The surface this binder covers is the side of a helix and its neighbouring strand, a largely nonpolar patch rimmed with charged side chains. It belongs to thymidylate kinase from Acidobacteriota, and the binder is a 67-residue minibinder. Every structure and binding effect here is computed, not measured.

Target sequence: MKPLFITFEGLDGSGKSTHIAAAGLWFERRGLPAAVTKNPGGTRLGQCVRQAVLDPEAGHIDGRVEVLLMFADRRHNLLEVVEPALAEGRFVLCDRFSDSTRAYQGYGRGVPLEVIDRVDELATAHRRPDRTILFDVTPAEAQKRGQSSSRRQQEGGVDRIDAEDLAFYERVRKGYFELAESEPSRFARVDAMGSREETWQQVEALLERWVEEARSLDP

Starting binder: DRDRDRDRDRDRERRRKRNLALVKEMAAEILAPLSPELRAYLLDFADDSLRAGATAEEAYEEIKDFV

Here is the predicted structure of the unmutated complex.
């Protein structure tokens, strides 16, 4: 069975993190323990990068600086976590990857996609996700969910990226759709507007299909 | 006022570390059967909540909701 590099993408507030955790448990219960990681912050070095990029006290950070920081984290995570796990025959569940940088720093902040493409080539050395689950939720609903969470209720819980307005998140969401349209075989869209259970049913169906496909290809 | 800012940062960092240790203790039974990578992912998620101002109990409840 050939392991898959599966990435999870979408707006904050889409329920993505909940479903990554559920997917990790789903793999463990089937005797196929996946490596679970994230960009940024999936390594000790990446945790430092995550703190720097998300720090609300940092103020405005130039979009190209953000891109460089995200890809520095991403390359280190690839070397330390993703590539070793794949070489060992393990599935990888990764919370955000290069699509996030194109959606947020590209479509959202206006960094030219060709700049992002050049940094991506340097950092990832042609490593692409095999499958990407895109959690689709409207920016208004994502913002509503974020405002009612414990994080919002506790003042100062808003990170630097969370402080952006709805127009920014509309550009990000549109960016995700354009990315998904350009690679329809890699992306699977999940409607995350409904309940946690309704969203999970969609995710679980995708995981079942992809694991079955991976077994069928390895006689 | 850089010295005062550094003192506040150190106090927040100490509180966060104490709260993370509390979360690890509160969640020990829930996390014990999970793989090291999934435990680390959930603890990182809780730590992000603590950095955002959550209490140890609130961060624990988020882990409990996942499992």

At the start, the binder's second helix lays L38, Y41 and F45 along the patch, while its E37 and D48 pair with positive charges on the rim.

## Variant 1: A40->K

All told, the A40->K variant is predicted to bind the target no differently. This second-helix alanine has no lasting contact, and lysine only grazes the target's G42, apparently adding little. The starting design remains the running best.

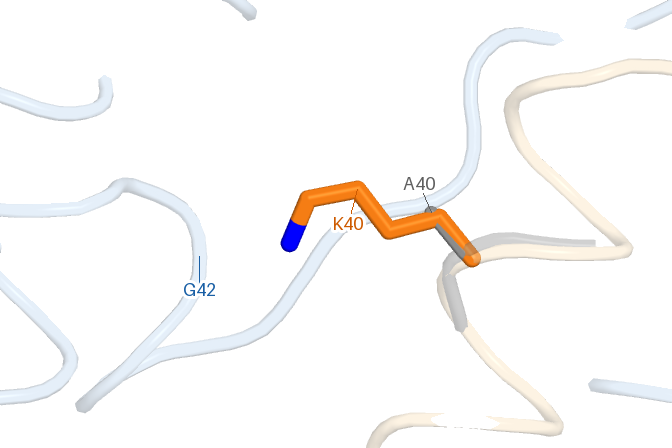
A40->K near target G42, with the old side chain gray, the new one orange and target residues blue. Throughout, dashed lines are the polar contacts of just the one model drawn; only those that persist from model to model count as bonds in the text.

## Variant 2: Y41->Q and D44->S

On this prediction, Y41->Q with D44->S would make binding much weaker. The tyrosine rests on target I20 and V36 and hydrogen-bonds to D95, while the aspartate lies against target K38. The variant cannot be placed reliably. We might suspect the lost ring, but the two substitutions are not separated here.

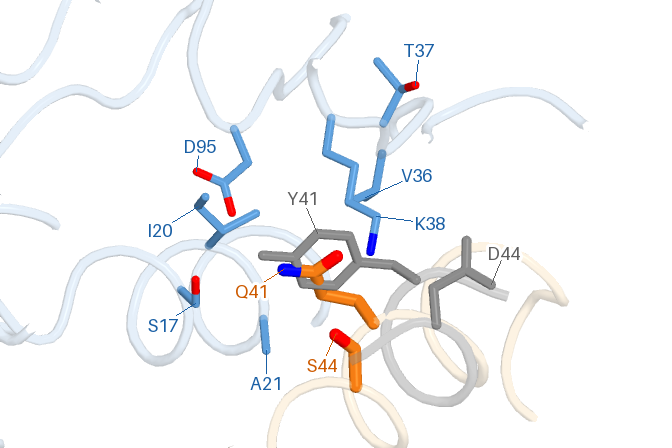
Y41->Q and D44->S with target I20, V36, K38 and D95.

## Variant 3: Y41->N

According to the prediction, the Y41->N variant binds the target worse than the running best. Its placement is uncertain too. Asparagine can form hydrogen bonds, but is probably too short and polar to replace a ring against target I20 and V36.

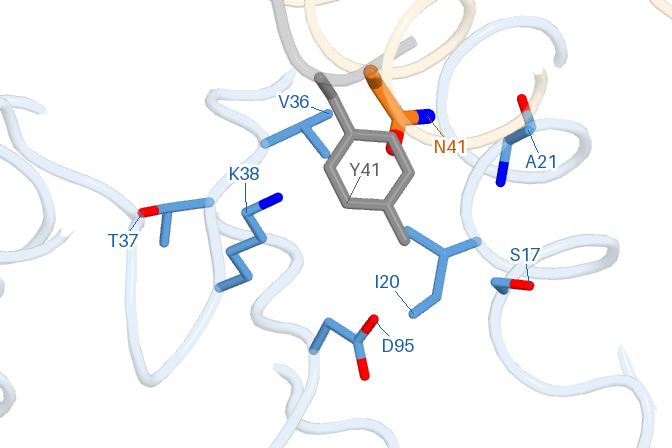
Y41->N with target I20, V36 and D95.

## Variant 4: E37->K and A52->F

All told, the variant with E37->K and A52->F is expected to bind far more weakly. At one end of the second helix, lysine reverses the charge that paired with target R90. At the other, a bulky ring replaces an alanine with no steady contact. Either could be responsible, and no dependable bound structure emerges.

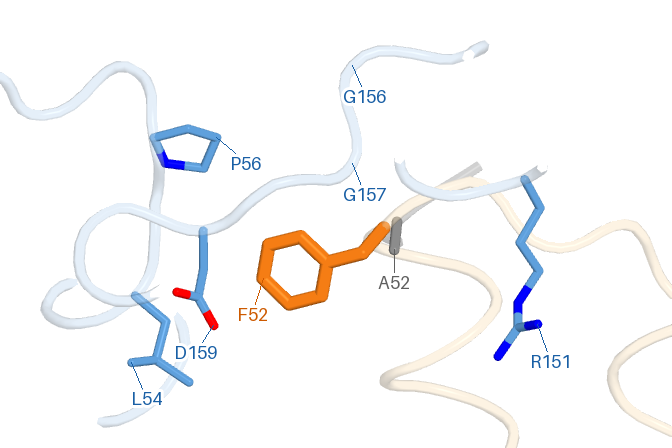
A52->F near target L54, P56 and R151.

## Variant 5: F66->L

On this prediction, F66->L would make binding stronger. In the binder's third helix, phenylalanine touches target T18 and A21, whereas leucine keeps only T18. The smaller side chain may fit more easily, though the contacts alone don't explain the gain. We carry L66 forward.

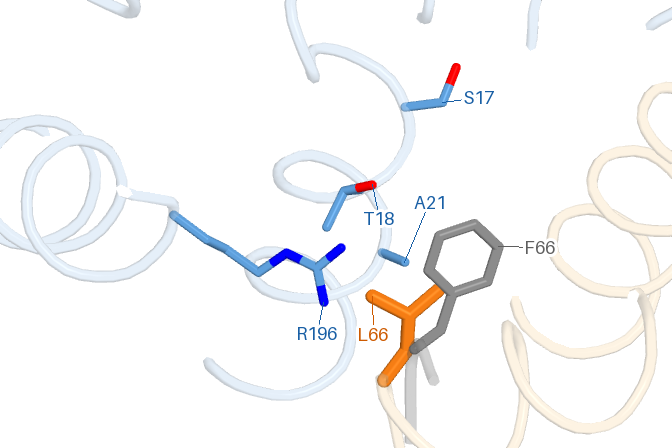
F66->L beside target T18 and A21.

## Variant 6: A54->K

According to the prediction, the A54->K variant binds no differently from the running best. This loop position trades a glancing touch on target R152 for contact with S149, seemingly too peripheral to matter. We keep alanine.

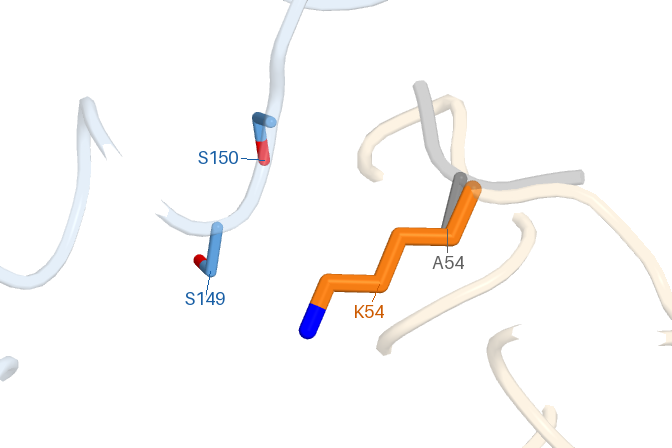
A54->K beside target S149 and S150.

## Variant 7: Y41->K

All told, the Y41->K variant is modelled as binding far more weakly. In the running best, tyrosine lies against target I20, A21 and V36 and hydrogen-bonds to D95. Lysine might in principle pair with that aspartate, but the binder finds no reliable placement. Burying a charge among nonpolar neighbours is probably too costly.

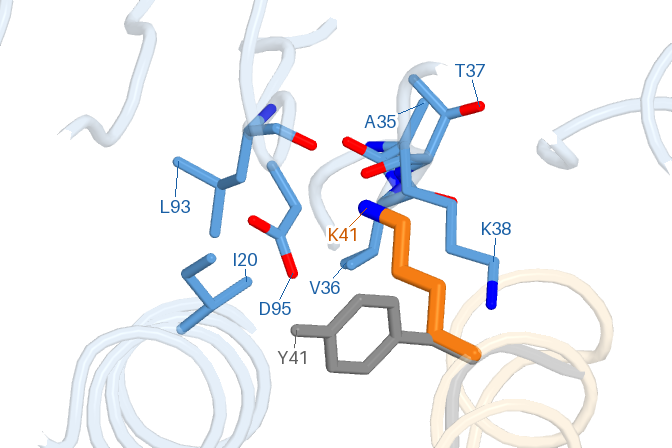
Y41->K, laid onto the earlier design's pose, with target I20, V36 and D95.

## Variant 8: F45->T

On this prediction, F45->T would leave binding about the same. The ring sits against target S17, which threonine only brushes, so that contact seems to contribute little. Phenylalanine stays.

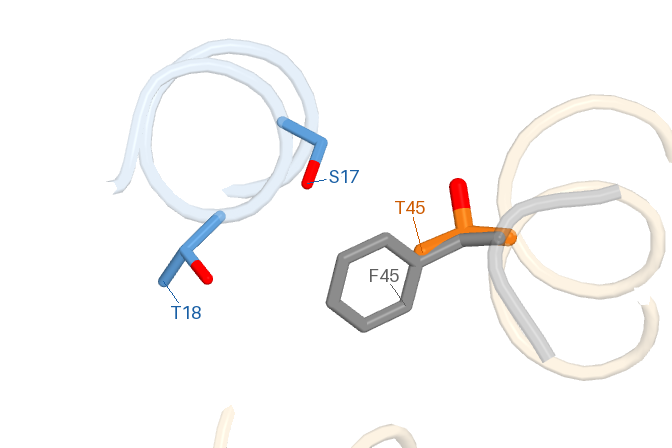
F45->T beside target S17 and T18.

## Variant 9: E37->S

According to the prediction, the E37->S variant binds better than the running best. Serine gives up the salt bridge to target R90, keeps contact with A35, and now nestles against V36, hydrogen-bonding to its backbone. A short polar side chain may let this end of the helix approach the target's strand. We carry S37 forward.

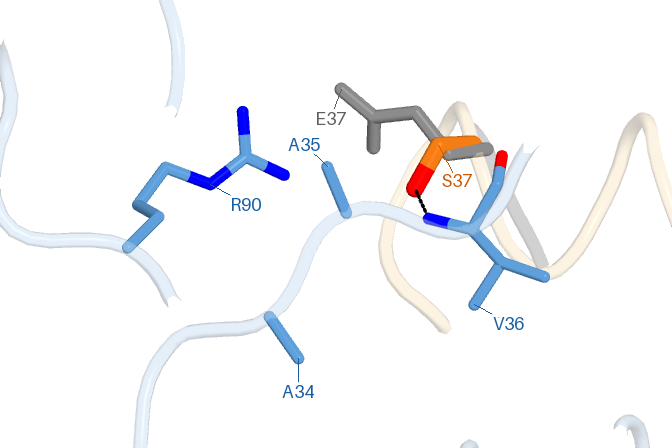
E37->S with target A35, V36 and R90.

## Variant 10: D44->P and F45->T

All told, the variant with D44->P and F45->T is predicted to bind much more weakly. The aspartate's salt bridge to target K38 and the ring's contact with target S17 give way to faint touches. Binder D48 picks up that lysine, but binder S37 and L38 lose target V36. Since F45->T alone was neutral earlier, proline is the likelier cause: it removes a charge and tends to disrupt helices.

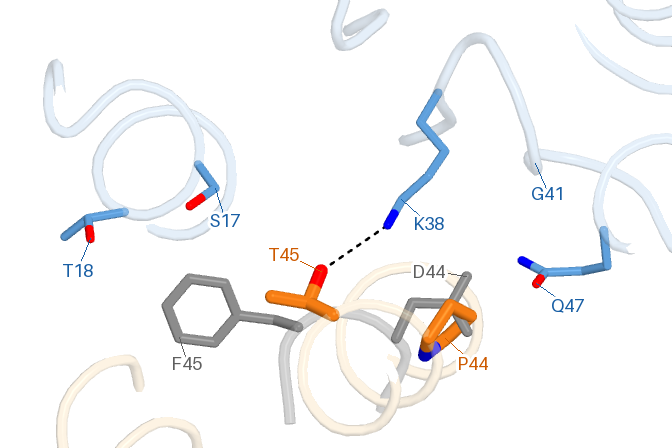
D44->P and F45->T with target S17, K38 and Q47.

## Variant 11: L38->A and Y41->F

On this prediction, L38->A with Y41->F would strengthen binding. Alanine keeps target E28 but vacates G24, L25 and V36. The ring, now without its hydroxyl, leaves target D95 and covers A21, G24, L25 and V36. Binder L42 and F45 also gain contacts on the target's helix, although binder S37 loses its bond to the strand.

It looks as though alanine makes room for the ring, but neither substitution is tested alone. We carry both forward.

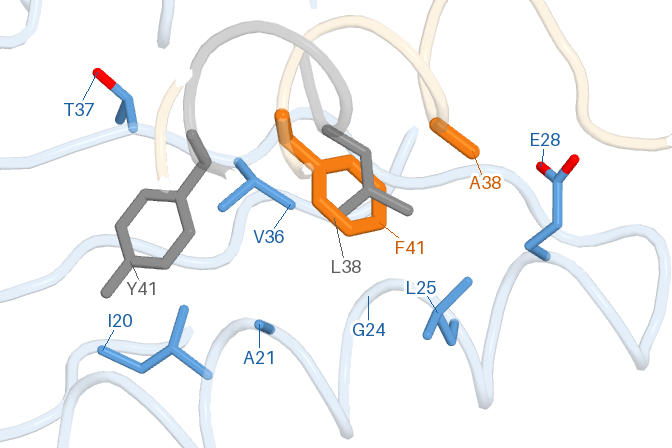
L38->A and Y41->F with target A21, G24, L25, E28 and V36.

## Variant 12: S35->H and A38->Y

According to the prediction, the variant with S35->H and A38->Y binds far worse than the running best. Histidine, in the loop before the second helix, reaches target P33 and R90 but loses serine's side-chain hydrogen bond to E28. Tyrosine takes over target G24 and L25, which the binder's F41 gives up. Either loss could outweigh the new contacts.

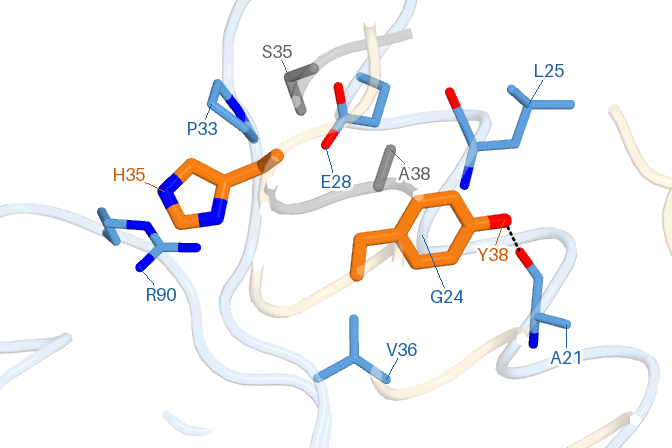
S35->H and A38->Y with target G24, L25, E28, P33 and R90.

## Variant 13: A52->H and D65->W

All told, the variant with A52->H and D65->W is computed to bind far more weakly. Both positions had little or no contact. Now histidine hydrogen-bonds to target K38 and R50, and tryptophan lies against target T18, R196 and W200. Meanwhile, binder L34 and S35 let go of target L25 and E28, suggesting that the new contacts come at that loop's expense.

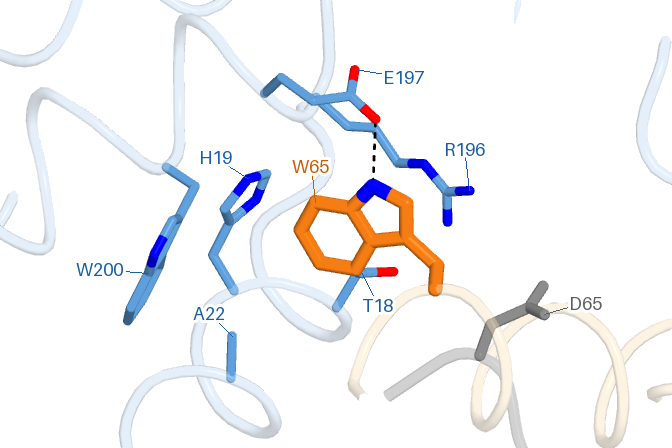
D65->W with target T18, R196 and W200.

## Variant 14: S35->V

On this prediction, S35->V would make binding much weaker. Serine holds target E28 through both backbone and side chain. Valine has no hydroxyl to offer, and its branching may strain the loop, which could explain why the binder has no clear placement.

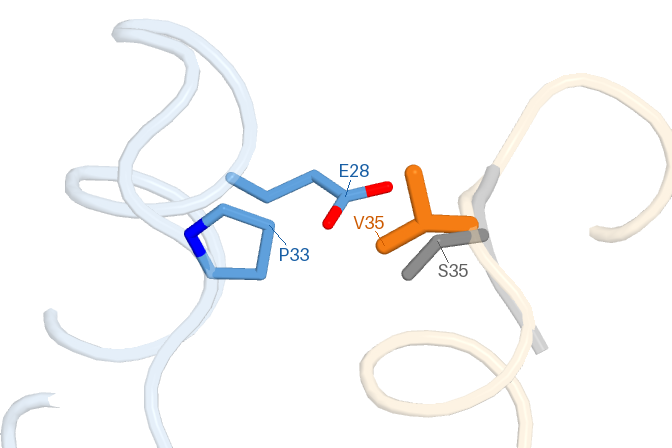
S35->V, laid onto the earlier design's pose, with target E28 and P33.

## Variant 15: A38->L and E61->Q

According to the prediction, the variant with A38->L and E61->Q binds worse than the running best. Leucine reclaims target G24, L25 and V36, and the binder shifts: its F41 loses target G24 and L25, and its L42 also loses that leucine. Binder position 61 makes no steady contact either way, so crowding by the new leucine is the likelier explanation.

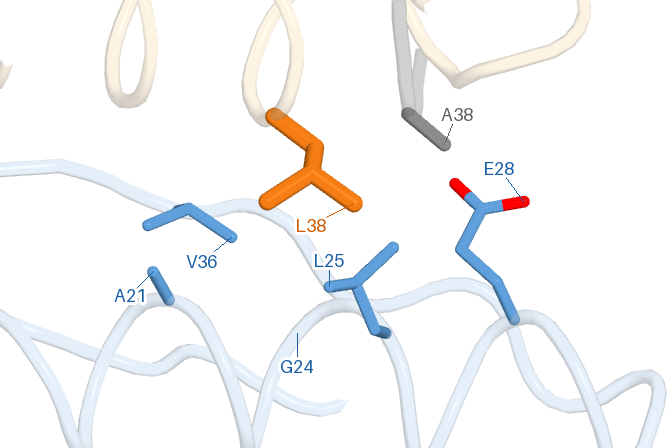
A38->L with target G24, L25, E28 and V36.

## What this target wants

The best design overall is variant 11, which carries E37->S, L38->A, Y41->F and F66->L and is predicted to bind far better than the start.

Final binder: DRDRDRDRDRDRERRRKRNLALVKEMAAEILAPLSPSARAFLLDFADDSLRAGATAEEAYEEIKDLV

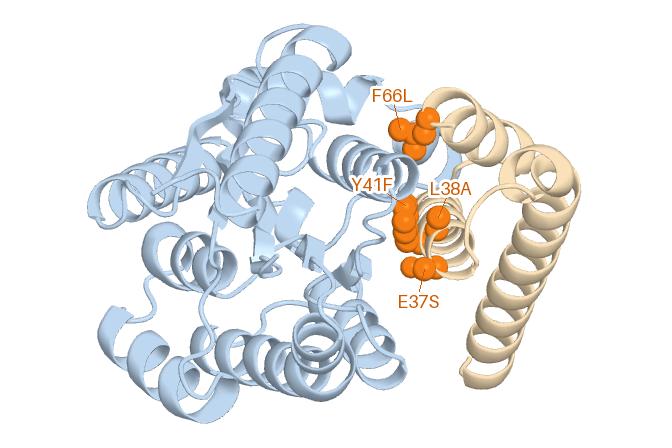
The final complex, with the target pale blue, the binder pale orange and side chains that differ from the start as orange spheres.

At the centre, the predictions favor an aromatic ring at binder position 41, best as phenylalanine paired with a small residue at 38, covering target A21, G24, L25 and V36. The binder's nonpolar L34, L42 and F45 extend that cover. Leucine is preferred to phenylalanine at binder position 66, where it ends up against target A22, its backbone bonded to R29.

Around the rim, they favor serine at binder position 35 to hold target E28, and serine at 37, which in the final design hydrogen-bonds to target R90. The binder's acidic D44 and D48 both pair with target K38.

They argue against replacing the ring at binder position 41 with an amide or lysine, and against valine at 35. Less certainly, because these changes came in pairs, they also discourage bulk at 38, proline within the second helix, a positive charge at 37, and large residues at 52 and 65.